The target was a 1,4-beta-D-glucanase-like protein from Pentapetalae, a group of flowering plants. Its site combined a hydrophobic strand near the N-terminus, a loop with both polar and nonpolar side chains, and neighbouring helices.

Target sequence: MGTSEKIVYTFIVIYLMLMIMSRTEKSAAERRFSSEELPQVQIKAFEDTKPVLEALRSHSTSAIGVAGFCYGGKVAVELAKCGLVQAGVLLHPSFVTEDDMKEVNVPLAILGAENDHVSCPPKLVKRFKEILTARKIPNFTKIFPGVAHGWTLRYNLTDTKAVKAAEKAHLDMLHWFIKYVR

Starting minibinder, 63 residues: MKNKVTVRNEKDPSGLPVAGYTINKKGRATIRVYVKDNEEPKEIGERMAKNILRLLEEEEKKQ

Predicted structure:
């Protein structure tokens, strides 16, 4: 981009929805939710974000980005479908589907893990990119090598490689918001 | 200007057992880390907020 002495970053508002489902991958009970039961849990979580968005807007915030981690990814993508946010980032999302990508209407980044074999495997991330691109929705997808579901939240602070991988995802998320939340 | 993690919302609008953290950088962004608690999300949320704030400051030095 060319130079601009008058570039002013205006309101970049990032609303992070972080859900840690510590038992999701290891609890058979949670994997037995019927397709009808699961939507009710998702509706409740989605509805819980609306008062927060209203509070942010009432404080003269004109643009809002949302990032969703794990289960929070489903909530973030639901917000991205209905025009309540200006951009979204999904980090190792759970319960996000190809049908969700057919309904997203804002720029969306998806940061997945190479070793995520259940919630958002690399093949699914590739599919998401294909759908968004065909719909001409600005998008960015990245598969981080050598990491697993949740790498951006739970990592050993003494493991320099793990720390760098988590922080790279945080930086990619921030760059996305700087670009699109105006 | 202070770039501190502000302790959670005075009211949690979700009604869930969650913690929220607000990072305010004058004139640029309000970053809120909203963590749904199922164990010890406060430490995770605080670390995330600190990382985001540090990264934002680094990006500003490139201006």
């Amino acid at each position: 981009m060319g130079t601009s002495e008058k570039i002013v970053y205006t309101f970049i508002v990032i609303y992070l929805m972080l859900m840690i489902m510590s038992r999701t991958e290891k609890s058979a009970a949670e994997r037995r939710f019927s397709s009808e039961e699961l939507p009710q849990v998702q509706i409740k979580a989605f509805e819980d974000t609306k008062p927060v968005l209203e509070a942010l807007r009432s404080h003269s915030t004109s643009a809002i980005g949302v990032a969703g981690f794990c289960y929070g990814g489903k909530v973030a993508v639901e917000l991205a479908k209905c025009g309540l946010v200006q951009a979204g980032v999904l980090l190792h999302p759970s319960f996000v589907t190809e049908d969700d990508m057919k309904e997203v209407n804002v720029p969306l980044a998806i940061l997945g893990a190479e070793n995520d074999h259940v919630s958002c495997p690399p093949k699914l991330v590739k599919r998401f990119k294909e759908i968004l691109t065909a719909r001409k929705i600005p998008n960015f997808t990245k598969i981080f090598p050598g990491v697993a579901h949740g790498w951006t939240l739970r990592y050993n602070l003494t493991d320099t490689k793990a720390v760098k991988a988590a922080e790279k995802a945080h930086l990619d998320m921030l760059h996305w918001f700087i670009k699109y939340v105006r | 200007m202070k770039n501190k993690v502000t302790v959670r919302n005075e009211k949690d609008p979700s009604g869930l057992p969650v913690a929220g953290y607000t990072i305010n950088k004058k004139g640029r962004a309000t970053i809120r880390v909203y963590v749904k608690d199922n164990e010890e999300p406060k430490e995770i949320g605080e670390r995330m907020a600190k990382n985001i704030l540090r990264l934002l400051e680094e990006e500003e030095k490139k201006q």

The binder's helix lay across target loop residues Leu153 to Leu157 and the target helix from Glu167 to His175, while its third strand ran beside target Ile12. All structures were computed, and each effect reported here rests on a model's assessment of the interface, not on a measurement. Each variant was compared with its parent, the best design up to that point.

## Variant 1: p.Pro41Asp

Pro41, early in the binder's helix, had no stable contact with the target. The mutation p.Pro41Asp was worth a look, because it improved predicted binding.

Asp41 formed a salt bridge with target Arg154. The charge pairing may have helped, as may relieving the helix of a rigid proline. This variant became the parent.

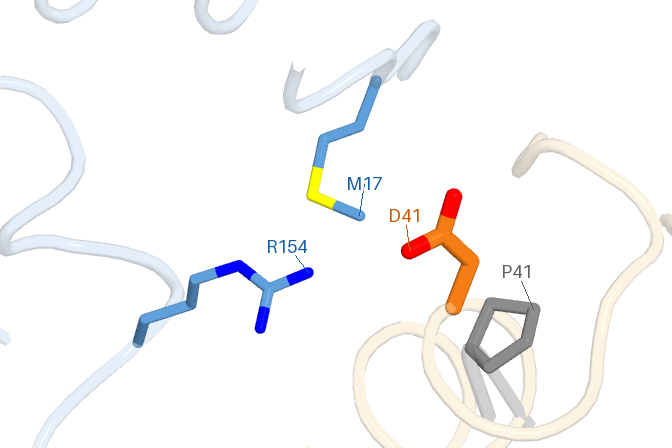
The p.Pro41Asp site, with the old side chain in gray, the new one in orange, and target Met17 and Arg154 in blue. Dashes in these pictures mark polar contacts in a single prediction; some don't hold up in repeat predictions, and the text doesn't count them.

## Variant 2: p.Thr30Leu

Thr30, on the binder's third strand, only brushed target Phe11 and Ile12. When we introduced p.Thr30Leu, what we saw was steady predicted binding.

Leu30 grazed target Thr10 and Phe11, so its extra hydrophobic surface apparently found little to bury against. The parent was retained.

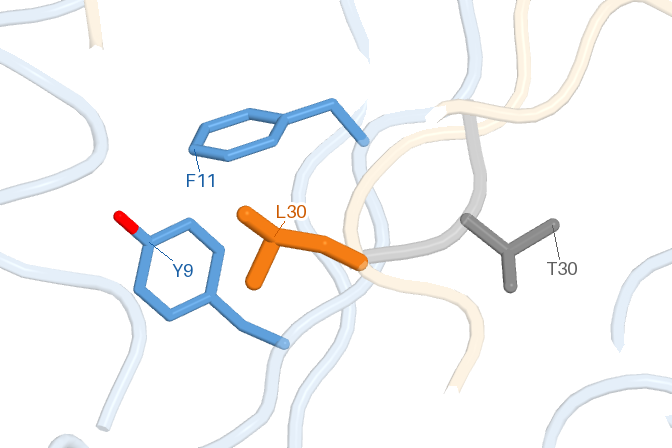
The p.Thr30Leu site with target Tyr9 and Phe11.

## Variant 3: p.Arg47Ala

From the binder's helix, Arg47 hydrogen-bonded to the backbone of target Leu153 and rested against Leu157. As far as predicted binding went, p.Arg47Ala was detrimental.

Ala47 made no lasting contact. A methyl group has neither arginine's reach nor its hydrogen-bond donors, which probably loosened the hold on the target loop. Arg47 stayed.

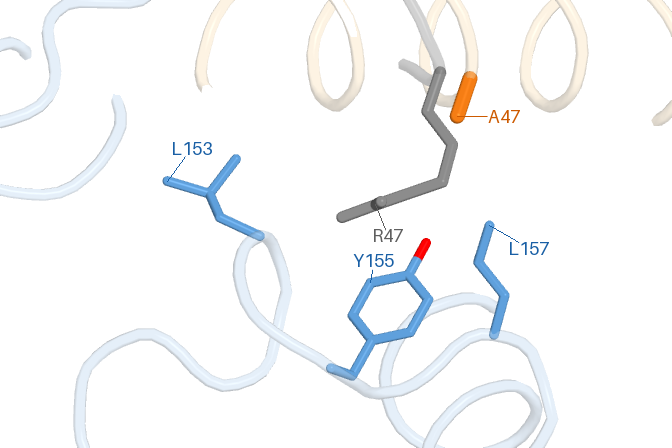
The p.Arg47Ala site with target Leu153, Tyr155 and Leu157.

## Variant 4: p.Asp41Ser

The parent's Asp41 paired with target Arg154. The mutation p.Asp41Ser merited a look, because it hardly moved predicted binding.

Ser41 gave up the salt bridge and merely skimmed target Leu16 and Leu18. This suggested that the earlier gain owed more to removing proline than to adding charge. Asp41 was kept.

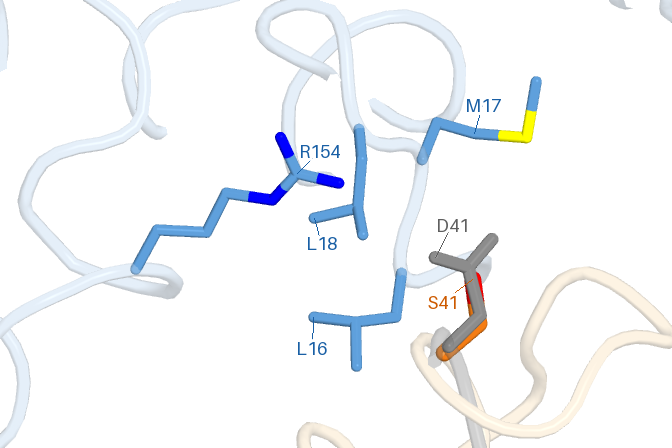
The p.Asp41Ser site with target Leu16, Met17, Leu18 and Arg154.

## Variant 5: p.Tyr34Met

Tyr34, on the binder's third strand, lightly touched target Ile14 through Met17, and Val52. When we introduced p.Tyr34Met, modelled binding held steady.

Met34 settled against target Tyr15 and Val52, and binder Asp41 gained contact with target Leu18. The closer packing brought no evident advantage, and the parent stood.

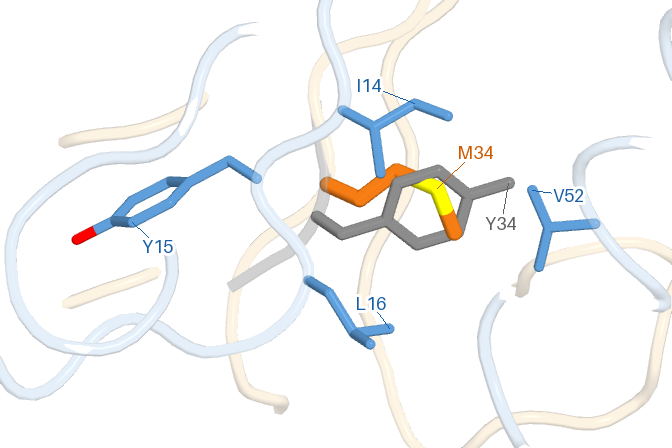
The p.Tyr34Met site with target Ile14, Tyr15, Leu16 and Val52.

## Variant 6: p.Thr30Ile and p.Tyr34Ala

Binder Thr30 and Tyr34 both made glancing contacts along the target's hydrophobic strand. For predicted binding, p.Thr30Ile with p.Tyr34Ala was neutral.

The binder shifted, forming backbone hydrogen bonds from Ile30 to target Ile12 and Ile14, and from Ala34 to target Leu16 and Leu18. Binder Lys36 also gained a salt bridge with target Glu25. Better strand pairing may have offset the loss of the aromatic ring, but the additional contacts gave no net gain. Neither mutation was kept.

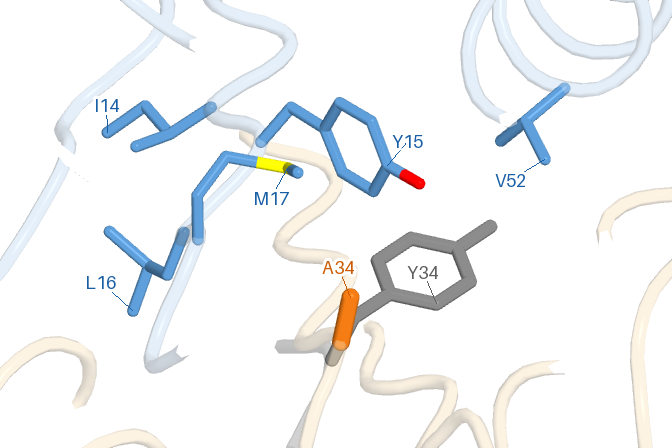
The p.Tyr34Ala site with target Ile14, Tyr15, Leu16, Met17 and Val52.

## Variant 7: p.Lys25Phe

Lys25, on the binder's second strand, had no regular partner on the target. The mutation p.Lys25Phe deserved a look, because it strengthened predicted binding.

Phe25 had no such partner either, and binder Ile52 lost its contact with target Met173. The contacts did not explain the gain, although an effect on the binder's own fold was possible. This variant became the parent.

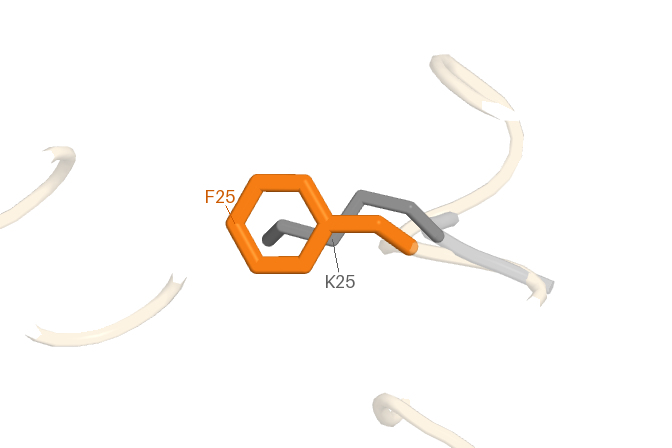
The p.Lys25Phe site, with no target residue near enough to draw.

## Variant 8: p.Asn51Phe

Asn51, midway along the binder's helix, hydrogen-bonded to target Tyr155. When we introduced p.Asn51Phe, what we saw was much looser predicted binding.

Phe51 pressed against target Glu167 and His170, and the binder moved. Its Ile52 and Glu59 lost their packing with target Leu174 and Leu171, respectively. A bulky ring probably fitted poorly where a small amide had met polar neighbours. Asn51 stayed.

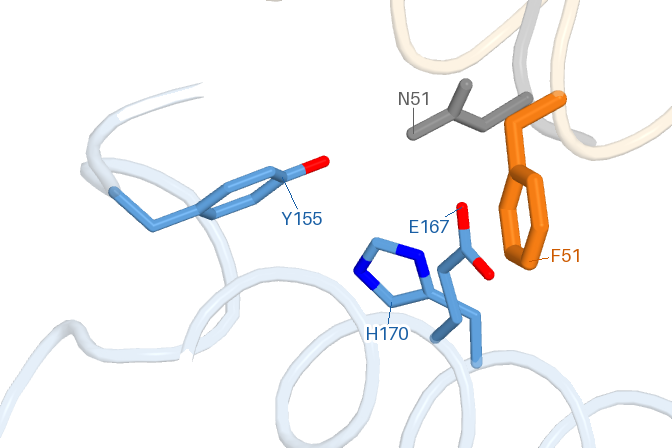
The p.Asn51Phe site with target Tyr155, Glu167 and His170.

## Variant 9: p.Leu56Arg and p.Glu59Trp

Near the end of the binder's helix, Leu56 lay against target Leu174, while Glu59 contacted target Leu171 and hydrogen-bonded to His175. As far as computed binding went, p.Leu56Arg with p.Glu59Trp was harmful.

In a shifted pose, Arg56 still reached target Leu174, but Trp59 lay against target Ile178, and the hydrogen bond was gone. Either that loss or placing a charge on a hydrophobic patch could have been responsible. The pair was dropped.

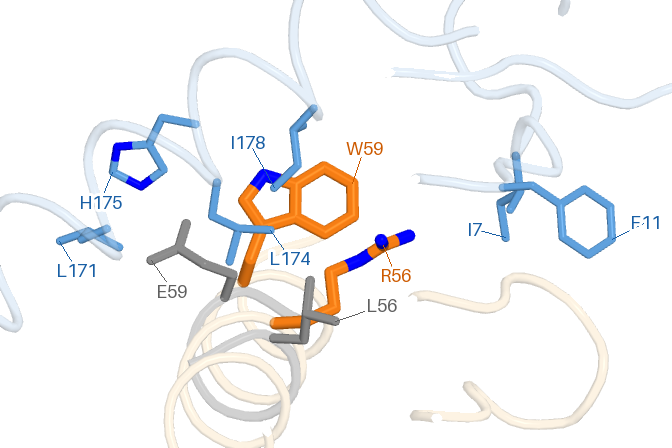
The p.Leu56Arg and p.Glu59Trp sites with target residues including Leu171, Leu174, His175 and Ile178.

## Variant 10: p.Asp12Leu and p.Thr30Val

Asp12, on the binder's first strand, had no stable target contact, and Thr30 grazed target Phe11 and Ile12. Combining p.Asp12Leu with p.Thr30Val was worth a look, because it greatly improved predicted binding.

The binder repositioned, with Leu12 against target Asp48 and the Val30 backbone hydrogen-bonded to that of target Ile12. Binder Pro13, Tyr34 and Ile52 gained packing with target Pro51, Val52 and Met173, respectively, although some packing with target Leu174 was lost.

Removing a negative charge near Asp48 may have eased repulsion, and valine suits a strand, but neither mutation was tested alone. Both entered the new parent.

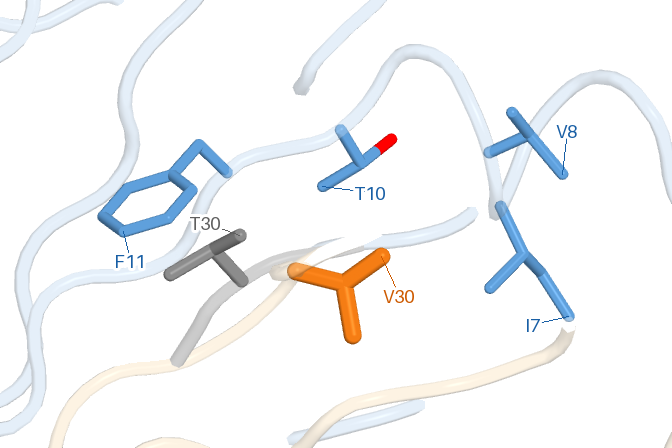
The p.Thr30Val site with target Ile7, Val8, Thr10 and Phe11.

## Variant 11: p.Val30Tyr and p.Asn51Tyr

Binder Val30 paired with the backbone of target Ile12, while Asn51 now touched target Glu167 and hydrogen-bonded to His170. When we introduced p.Val30Tyr and p.Asn51Tyr, predicted binding became far looser.

Tyr30 leaned on target Phe11 and His59, and Tyr51 on target Glu167 and His170, with both hydrogen bonds lost. The result echoed the earlier aromatic mutation at position 51, though Tyr30 may also have contributed. Neither was carried forward.

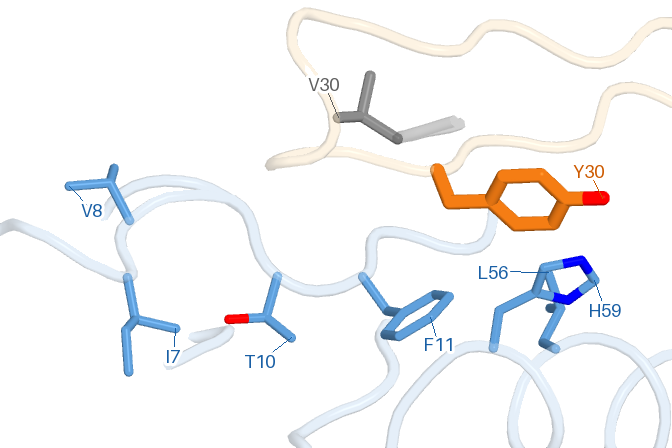
The p.Val30Tyr site with target residues including Thr10, Phe11, Leu56 and His59.

## Variant 12: p.Arg28Lys

Arg28, on the binder's third strand, made only faint contact with target Val8. As far as predicted binding went, p.Arg28Lys was neutral.

Lys28 rested against target Tyr9. One long, positively charged side chain apparently served as well as another, and the parent was unchanged.

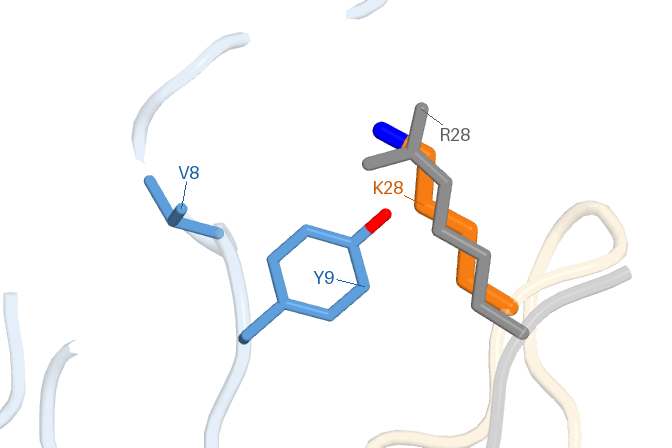
The p.Arg28Lys site with target Val8 and Tyr9.

## Variant 13: p.Ser14Tyr and p.Asp41Val

Ser14, in a binder loop, touched target Lys44 and hydrogen-bonded to Asp48. Binder Asp41 contacted target Leu18 and Ile20 and paired with Arg154. Together, p.Ser14Tyr and p.Asp41Val merited a look, because they severely impaired predicted binding.

Tyr14 traded its hydrogen bonds for contact with target Pro51, and Val41 kept only target Ile20. Since serine had been tolerated at position 41, losing Ser14 was a plausible cause, but valine's poor fit to helices could also have mattered. The parent was retained.

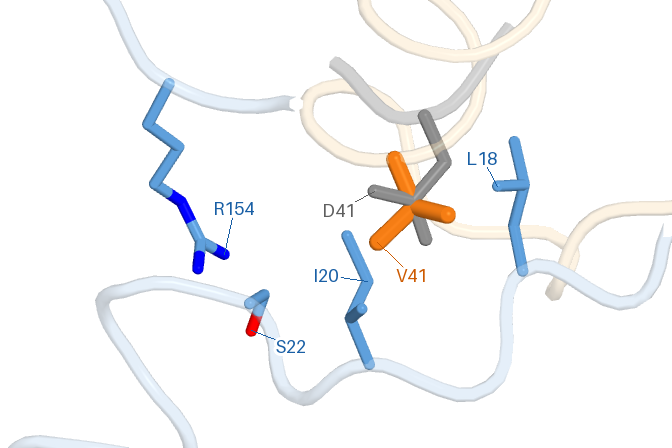
The p.Asp41Val site with target Leu18, Ile20, Ser22 and Arg154.

## Variant 14: p.Asn38Thr

Asn38, in the loop before the binder's helix, did not consistently touch the target. When we introduced p.Asn38Thr, what we saw was essentially unchanged binding in the model.

Thr38 found no partner either, as might be expected of a mild change outside the interface. Asn38 stayed.

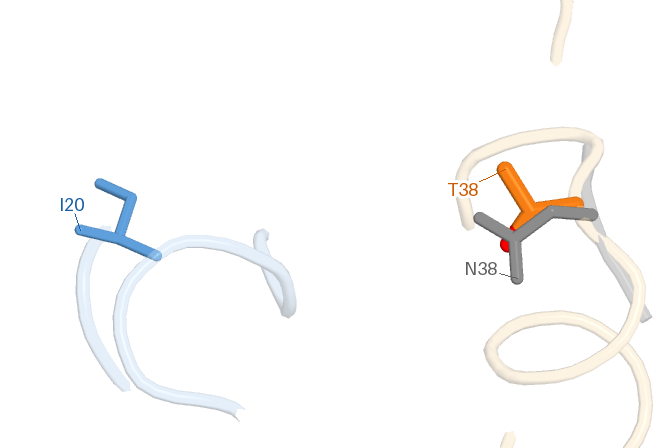
The p.Asn38Thr site with target Ile20.

## Variant 15: p.Leu12Ile

Leu12, on the binder's first strand, lay against target Asp48. For predicted binding, p.Leu12Ile was detrimental.

Ile12 still touched Asp48, but binder Ser14 lost its backbone hydrogen bond to that residue and its contact with target Lys44. Isoleucine branches closer to the backbone than leucine does, which may have displaced the adjoining loop. Leu12 was kept.

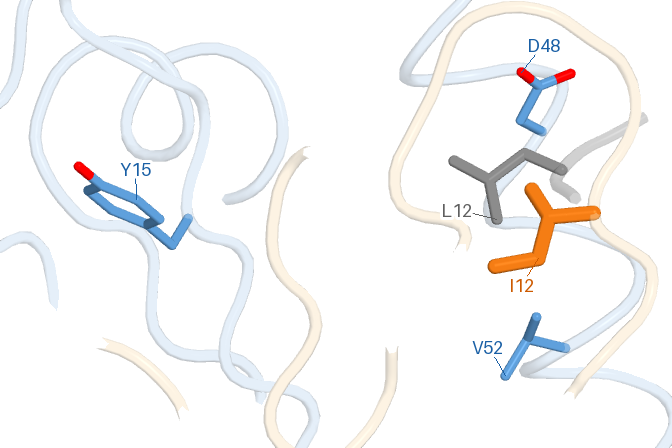
The p.Leu12Ile site with target Tyr15, Asp48 and Val52.

## Variant 16: p.Arg28Gly

Binder Arg28 just reached target Val8 from the third strand. The mutation p.Arg28Gly was worth a look, because it weakened predicted binding.

Gly28 skimmed target Tyr9, and the binder's helix even gained contacts with target Tyr155 and Leu174, so the contacts did not account for the decline. Because lysine had been tolerated, a likely explanation was that flexible glycine destabilized the strand. The mutation was dropped.

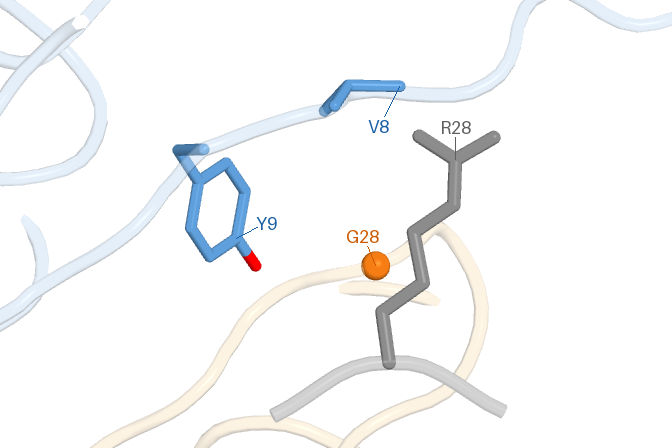
The p.Arg28Gly site with target Val8 and Tyr9.

## The resulting design

The best design was variant 10, carrying p.Asp12Leu, p.Lys25Phe, p.Thr30Val and p.Pro41Asp. Its predicted binding was far better than that of the starting design, and its interface was modelled with confidence.

Final sequence: MKNKVTVRNEKLPSGLPVAGYTINFKGRAVIRVYVKDNEEDKEIGERMAKNILRLLEEEEKKQ

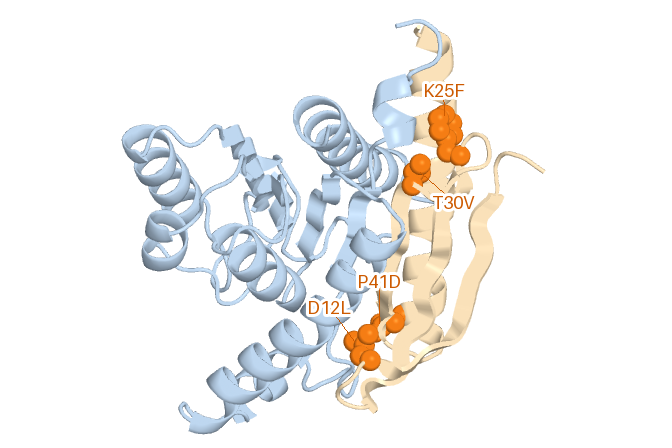
The final complex, with the target in pale blue, the binder in pale orange, and side chains that differ from the start as orange spheres.

## What the target wanted

Along the binder's helix, the predictions favored a long hydrogen-bond donor, Arg47, for the target loop, and a compact polar residue, Asn51, beside target Glu167 and His170. Position 41 accepted aspartate or serine. Binder Ile44, Met48, Ile52, Leu55 and Leu56 supplied hydrophobic packing, while Glu40, Arg54 and Glu59 made polar links to target Arg154, Glu167 and His175, respectively, though none of these residues was tested alone.

On the binder's strands and loops, the predictions favored Leu12 near target Asp48 together with Val30 paired to the backbone of target Ile12, with small, polar Ser14 hydrogen-bonding to Asp48. Phe25 helped without a stable target contact. Position 28 accepted arginine or lysine, and positions 34 and 38 tolerated the mutations tried.

The predictions argued against aromatic rings at binder position 51, alanine at 47, proline at 41, isoleucine at 12 and glycine at 28. They also disfavored Arg56 with Trp59, and Tyr14 with Val41. Each of the largest predicted losses involved replacing a small hydrogen-bonding residue with a bulky ring.